# Supplementary Note: CDR3 mutations in a nanobody against the metallochaperone HypA

The target was the hydrogenase maturation nickel metallochaperone HypA from a Chloroflexota bacterium.

Target sequence: MHEMRTAQRLVDEAVELMAEERAECVTDIEVVLDSAARLTADSVRQQFEVAAHGTPAEGAALHVRLAPGRYWCVDCTFEFSSLAPCGGACPRCGRRVLSLDGEAAAHVVAIGVAAP

Starting nanobody, numbered sequentially from its first residue: QVQLQESGGGLVQPGGSLRLSCSASGSFFNLDKMGWYRQALGKQRELVANISSRGSTNYIDSVKGRFTISRDNAKNMVYLQMNSLKPEDTAVYFCNAKHRPFGGGTKVISYWGQGTQVTVSS

Folding the sequences together gives this model.
């Protein structure tokens, strides 16, 4: 299930970032969800609660924002954002683009952690 | 809320240079430490360099002498000048900023950009 796979990645990333802060629990996670993904904030939040059970991220507040995907045009050497699947084509030249977000539909952009 | 946006990544040959930029926008939080982390495929995210609001810098050993972090507090920008790039520098580079809310100190808020890809290959 794509929602569970996404939720598991968010838990894993949050716990990894918590360890970088040398903390013991995650209190808040802010996530940017690619608006072109076939996922909703509610579905991701529901699956996050399941995936986070028994981890240091259990009970963390999940704040989800939708944002356009980010892309790079190799030929025009510039970054742009797009809401639509045609974001695979450069708005300037119509040629191929690279996704700067990778294939992940959601990205952690902030965490709140409890300091020791 | 603080939002971080990276730019300046790309494809470069060994020995080449890139300059990464990160802008911070949003609320009036006092951002103390800002910095750059990187994550190579299949590895954990690692610190590259950070800089305090007063300009004190710290680098990991593998980038000392090749990378320079700098900060423009008036513009809320942090930069990473990367010289003498090597294939092992290939990674997604993330901007980071830290905020400690007032009070007892039980919470640290760590803000992250979505990352910019740096690829060093011939």
């Amino acid at each position: 299930m794509h929602e569970m796979r996404t939720a598991q990645r968010l838990v894993d990333e949050a716990v990894e970032l918590m360890a970088e802060e040398r903390a013991e629990c995650v209190t808040d996670i802010e996530v940017v969800l690619d608006s072109a993904a076939r996922l909703t904030a509610d579905s991701v939040r529901q699956q996050f609660e399941v995936a986070a059970h028994g981890t240091p991220a259990e009970g963390a507040a999940l704040h989800v924002r939708l944002a356009p995907g980010r892309y790079w045009c190799v030929d025009c050497t510039f970054e742009f954002s797009s809401l639509a699947p045609c974001g695979g084509a450069c708005p300037r030249c119509g040629r191929r683009v690279l996704s700067l977000d990778g294939e992940a539909a959601a990205h952690v952009v902030a965490i709140g952690v409890a300091a020791p | 809320q603080v939002q971080l946006q990276e730019s300046g990544g790309g494809l470069v040959q060994p020995g080449g240079s890139l300059r990464l930029s990160c802008s911070a926008s949003g609320s009036f939080f006092n951002l103390d430490k800002m910095g750059w982390y990187r994550q190579a495929l299949g590895k954990q995210r690692e610190l590259v360099a950070n800089i305090s609001s007063r300009g004190s810098t710290n680098y990991i050993d593998s980038v000392k002498g090749r990378f320079t972090i700098s900060r423009d507090n008036a513009k809320n920008m942090v930069y990473l000048q990367m010289n003498s790039l090597k294939p092992e520098d290939t990674a997604v580079y993330f901007c980071n900023a830290k905020h400690r809310p007032f009070g007892g100190g039980t919470k640290v808020i760590s803000y992250w950009g979505q990352g910019t890809q740096v690829t060093v290959s011939s």

All structures and outcomes below were computed, not measured: they are a model's predictions of binding, taken from its own scoring of each interface.

## CDR3 and the strand around A110

The first design carried R100D and Y111D, both in CDR3. Binding to HypA was assessed for this double variant, which was predicted to bind much less strongly than the incumbent, here the starting nanobody. The incumbent therefore stayed in place. In it, the binder's R100 made no steady contact with the target, while its Y111 packed against the target's A110. With both aspartates present, the model could not place the binder reliably. A small, charged side chain is probably a poor substitute for an aromatic ring beside an alanine, although the pairing leaves R100D's share unknown.

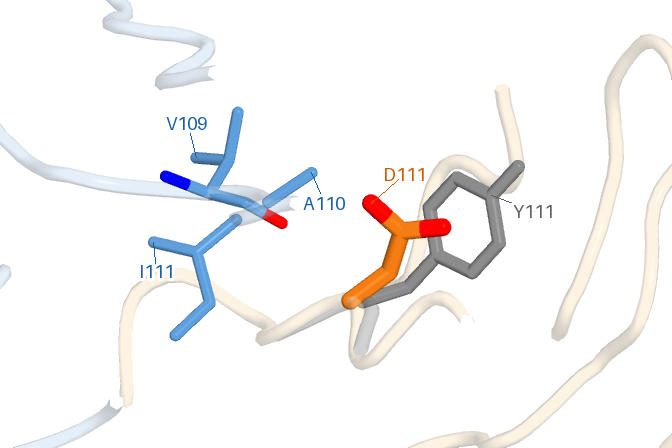
Close-up of Y111D laid onto the earlier design's pose, with the old side chain in gray, the new one in orange and target residues V109, A110 and I111 in blue. Each close-up shows one of several predicted models, with close polar atoms joined by dashes; the text goes by what most predictions agree on, which may be fewer bonds.

The next design combined V108F and I109F, two neighbors in the middle of CDR3. The variant behaved as an improved binder in the predictions and became the incumbent. V108 had contributed a backbone-to-backbone hydrogen bond with the target's V113; F108 kept that bond and also packed on E21 and V113. I109 had only grazed I111 and G112, whereas F109 packed on D28 and G112. A salt bridge between the binder's framework residue R45 and the target's E13 disappeared. The larger aromatic side chains probably more than made up for it by covering more of the target's surface.

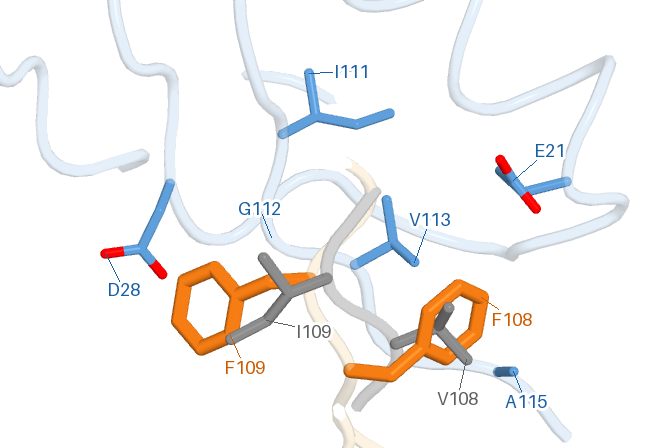
Close-up of V108F and I109F, with target residues E21, D28, I111, G112, V113 and A115.

F108G and Y111E were then tested together on the new incumbent. The variant bound the target much worse, probably, and was not carried forward. F108 had packed on the target's E21 and V113, and Y111 on its A110. The model found no dependable pose for the mutant, so no replacement contacts can be described. Glycine has no side chain with which to cover E21 and V113, and glutamate puts a charge where an aromatic ring had met an alanine; either change could have contributed.

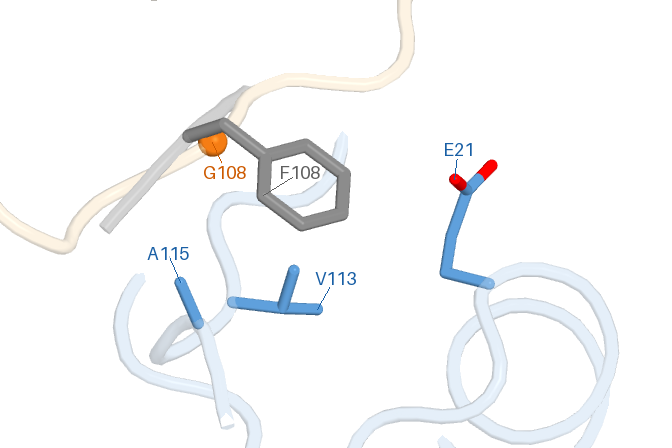
Close-up of F108G, with target residues E21, V113 and A115.

T106L with Y111M, again both in CDR3, came next. Predicted outcome: loss of affinity, so the incumbent was retained. T106 had packed on the target's A115 and bonded to that residue's backbone twice, once through its own backbone and once through its side chain. L106 kept only the packing. At the other position, M111 still rested on A110 as Y111 had. Leucine's side chain cannot form hydrogen bonds, which may account for part of the loss, though the two mutations were not separated.

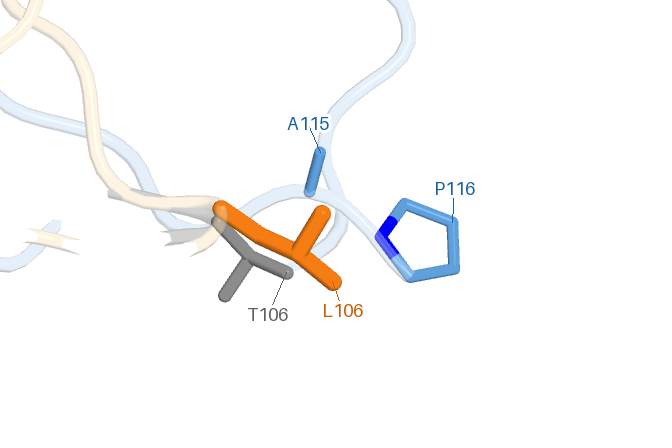
Close-up of T106L, with target residues A115 and P116.

## CDR3 beside the E21 helix

F108S and S110E were evaluated together, and the resulting binder was predicted to be a far looser binder of the target than the incumbent, which was kept. Before the change, F108 packed on the target's E21 and V113. S110 hydrogen-bonded to E21, packed against it, and held a backbone-to-backbone bond with I111. No trustworthy pose emerged for the mutant. A glutamate at 110 would bring negative charge toward E21, itself negative, and the resulting repulsion is a plausible reason for the failure.

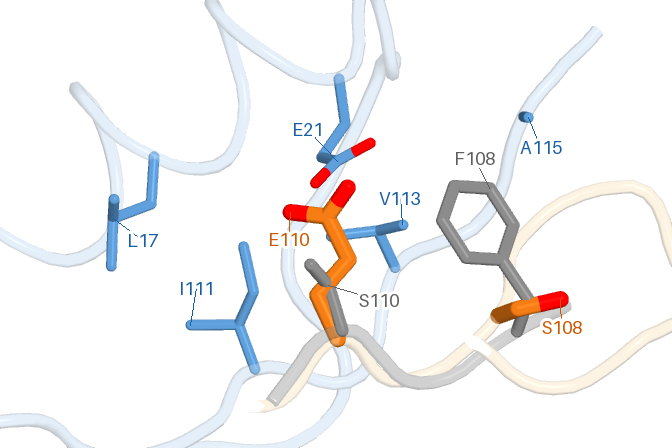
Close-up of F108S and S110E laid onto the earlier design's pose, with target residues L17, E21, I111, V113 and A115.

The following design paired K98H with F108V, the second of which restored the starting residue at 108. The variant's predicted affinity for the target decreased, and the incumbent was unchanged. K98 had formed a salt bridge with the target's E21; H98 made a hydrogen bond to it instead. V108 made only light contact with I111, G112 and V113, without the packing on E21 or the backbone bond to V113 seen with F108. Valine's smaller side chain probably covered too little of this surface, but the change at 98 may also have cost something.

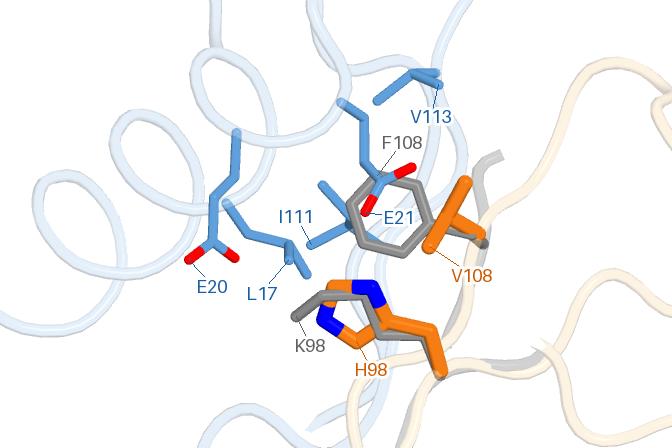
Close-up of F108V and K98H, the old binder laid onto the new pose, with target residues L17, E20, E21, I111 and V113.

## CDR3 near T27, D28 and A115

Binding was next assessed for K107R with F109G, and the variant was predicted to bind much less strongly than the incumbent, which stayed. K107 had packed on the target's T27 and formed a salt bridge with D28, while F109 had packed on D28 and G112. The mutant's pose was too uncertain to read. Arginine preserves the positive charge at 107, whereas glycine removes the whole side chain at 109, so lost packing there is a reasonable suspicion. The pairing does not prove it.

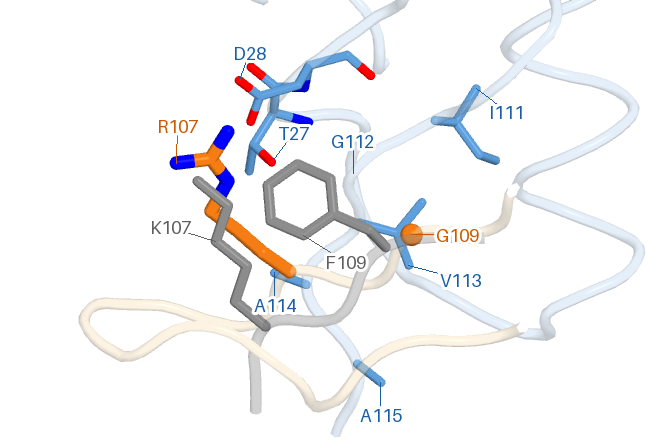
Close-up of K107R and F109G laid onto the earlier design's pose, with target residues T27, D28, I111, G112, V113, A114 and A115.

T106G and K107E, side by side in CDR3, made up the next design. The variant behaved as a compromised binder in the predictions, and the incumbent held. T106 lost its hydrogen bonds to A115, leaving G106 in slight contact with the target's V113, A114 and A115. E107 gained a hydrogen bond to T27, but where K107 had formed a salt bridge with D28, the glutamate now sat close to a residue of its own charge. That repulsion probably contributed, alongside the weakened contacts at 106.

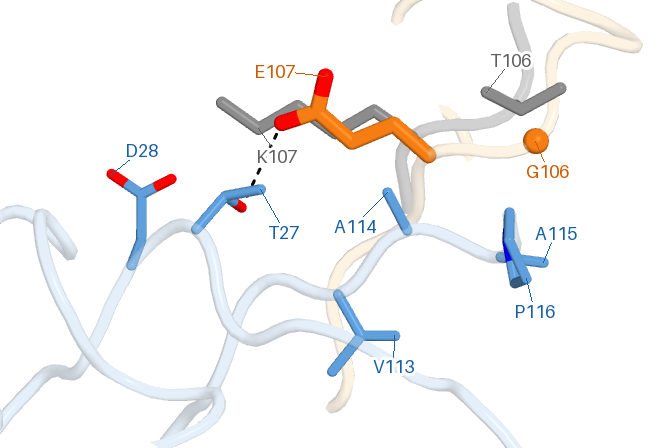
Close-up of K107E and T106G, with target residues T27, D28, V113, A114, A115 and P116.

## Positions 108 and 110 against the helix

F108R and S110R were introduced together. The variant bound the target better, probably, and replaced the incumbent. F108's packing on the target's E21 and V113 gave way to a hydrogen bond from the R108 side chain to the backbone of E21, and the backbone bond with V113 survived. R110 formed a salt bridge with E21 and packed on L17, while keeping S110's backbone bond with I111. The binder's W112 lost its own packing on L17. Placing positive charge beside E21 probably helped, with R110's salt bridge the clearest sign of it.

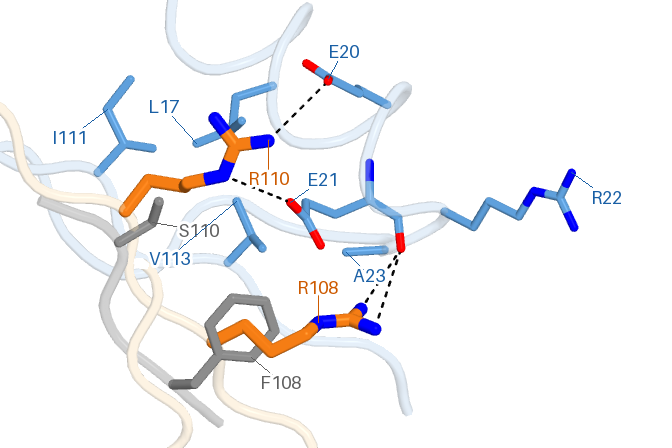
Close-up of F108R and S110R, with target residues L17, E20, E21, R22, A23, I111 and V113.

R108M was then paired with R110D. Predicted outcome: a large loss of affinity, with no change of incumbent. The mutations removed both of the arginines just described, including R110's salt bridge with the target's E21 and its packing on L17. The model offered no pose it could support. An aspartate at 110 would face E21 with like charge, a likely source of trouble; what methionine did at 108 cannot be judged from this pair.

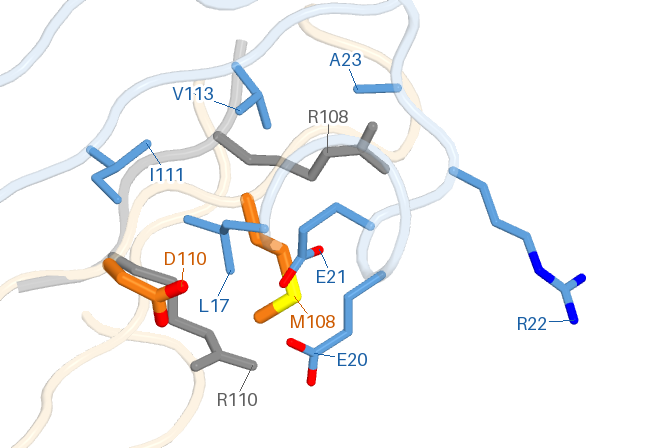
Close-up of R108M and R110D laid onto the earlier design's pose, with target residues L17, E20, E21, R22, A23, I111 and V113.

## CDR3 from A115 back to D28

T106M and F109R were evaluated together, and the resulting binder was predicted to be a looser binder of the target than the incumbent, which remained. The binder also settled in a different pose. T106 had packed on the target's A115 and bonded to its backbone through the side chain; M106 instead packed on D28, E30, A110, I111 and G112. F109 had packed on D28 and G112; R109 packed on E13 and V109, with a salt bridge to E13 and a backbone-to-backbone bond with V109. These new contacts look substantial, and they do not explain the poorer result.

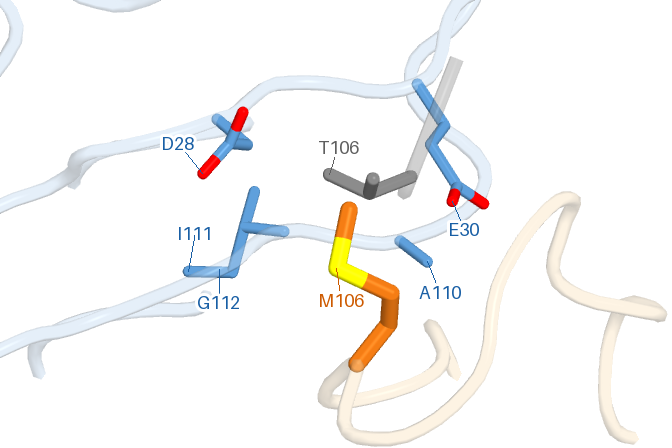
Close-up of T106M, the old binder laid onto the new pose, with target residues D28, E30, A110, I111 and G112.

K107I was then combined with R110E. The variant's predicted affinity for the target decreased sharply, and the incumbent was kept. In that incumbent, K107 packed on the target's T27, and R110 held its salt bridge with E21, its packing on L17 and its backbone bond with I111. The mutant had no pose firm enough to interpret. Reversing the charge at 110 would turn attraction to E21 into repulsion, which may be the main fault, though K107I also removed a positive charge.

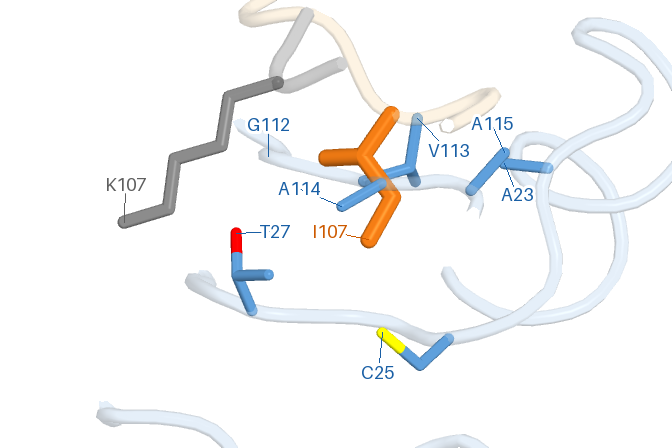
Close-up of K107I laid onto the earlier design's pose, with target residues A23, C25, T27, G112, V113, A114 and A115.

## The partners of E21

Binding was assessed for K98N with R110S, and the variant was predicted to bind much less strongly than the incumbent, which stayed. K98 and R110 had each formed a salt bridge with the target's E21. N98 scarcely reached it, while S110 hydrogen-bonded to it, packed on it and kept the backbone bond with I111. R108 now packed on V113 and W112 on L17, but T106 lost its side-chain bond to the backbone of A115. Replacing two positive residues with neutral ones probably left E21's charge poorly answered.

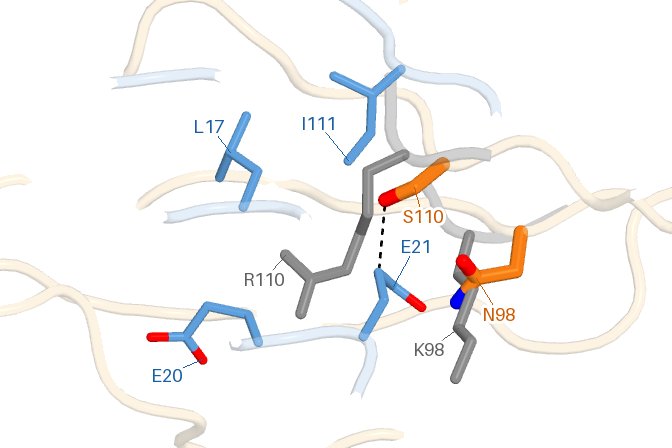
Close-up of R110S and K98N, with target residues L17, E20, E21 and I111.

K107N and R110E formed the next pair. The variant behaved as a severely compromised binder in the predictions and was set aside. The contacts at stake were K107's packing on the target's T27 and R110's salt bridge with E21, packing on L17 and backbone bond with I111. Once more the modelled pose was unreliable. Glutamate opposite E21 again suggests repulsion, although K107 was mutated alongside R110E in both designs that contained it, so the effect was never isolated.

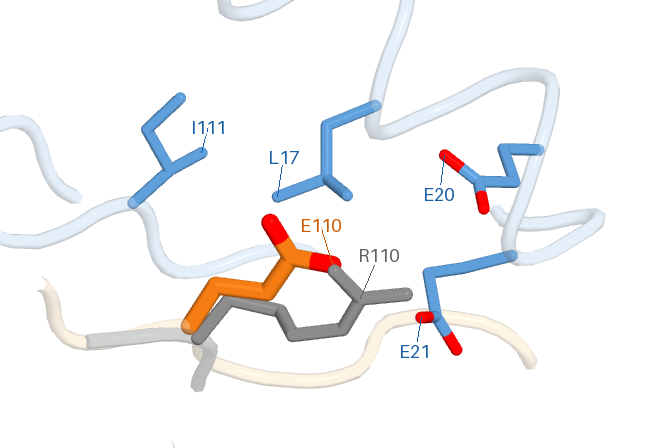
Close-up of R110E laid onto the earlier design's pose, with target residues L17, E20, E21 and I111.

## CDR3 between D28 and L17

F109I, a return to the starting residue, was joined to R110S. The variant bound the target worse, probably, and the incumbent stood. I109 only skimmed the target's I111 and G112, losing F109's packing on D28 and G112. S110 kept a hydrogen bond to E21 and the backbone bond with I111, but not the salt bridge or the packing on L17. New framework contacts from Q44 and R45 reached E16 and L17, while T106, K107 and G115 lost contacts with A115, T27 and R70. Smaller side chains at 109 and 110 probably gave up useful surface.

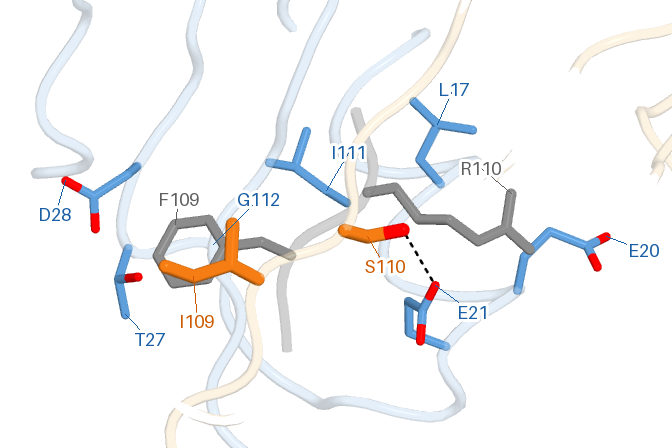
Close-up of R110S and F109I, with target residues L17, E20, E21, T27, D28, I111 and G112.

R108F and R110F were introduced as a pair in the design that followed. Predicted outcome: gain of affinity, making this variant the incumbent. F108 exchanged R108's side-chain bond to the backbone of E21 for packing on the target's E21 and V113, and kept the backbone bond with V113. F110 lost the salt bridge with E21 but packed on E21 and L17, retaining the backbone bond with I111. Elsewhere, the binder's K33, in CDR1, formed a salt bridge with E21, R45 bonded through its side chain to the backbone of V108, and W112 packed on A110. Aromatic surface against L17 probably helped, while lysine still answered E21's charge.

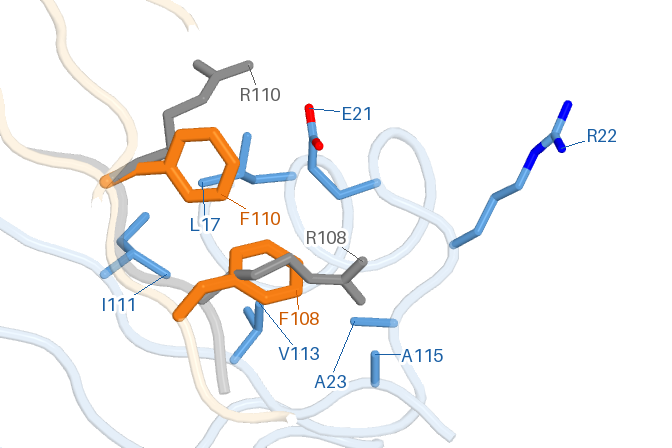
Close-up of R108F and R110F, with target residues L17, E21, R22, A23, I111, V113 and A115.

That variant was the overall best, predicted to bind far better than the starting nanobody, with moderate confidence in its interface. It differed from the start by V108F, I109F and S110F.

Final nanobody: QVQLQESGGGLVQPGGSLRLSCSASGSFFNLDKMGWYRQALGKQRELVANISSRGSTNYIDSVKGRFTISRDNAKNMVYLQMNSLKPEDTAVYFCNAKHRPFGGGTKFFFYWGQGTQVTVSS

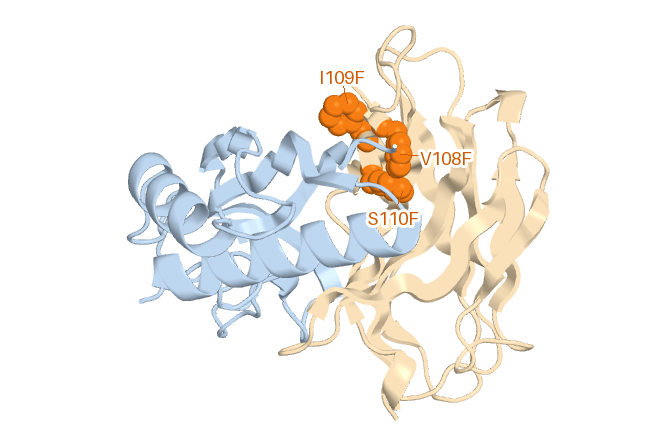
The whole final complex, with the target in pale blue, the binder in pale orange and the side chains that differ from the start shown as orange spheres.

## What HypA wants from a binder

The predictions favor a CDR3 that runs along the target's 109–115 strand, holding it through backbone hydrogen bonds, while its side chains reach L17, E21, T27 and D28.

Position 110 gives the clearest lesson. The final nanobody differs from the earlier incumbent with F108 and F109 only by S110F, so the predicted benefit of phenylalanine over serine there is isolated. Arginine also appeared in an improved design, but acidic residues at 110, facing E21, accompanied large predicted losses every time. At 108, phenylalanine and arginine both featured in gains, while glycine, serine, methionine and valine appeared only in weaker variants. At 109, phenylalanine is favored over isoleucine, glycine and arginine, though always on evidence from paired mutations.

Lysine is the safest choice at 98, where it faces E21, and at 107, beside T27 and D28; no replacement at either position was part of an improved design. The same holds for T106, which bonds to A115, and for Y111, which packs on A110. None of these four was tested alone, so their individual weights remain uncertain. The predictions advise against adding negative charge near E21 or D28, and against trimming the aromatic side chains at 108 to 110.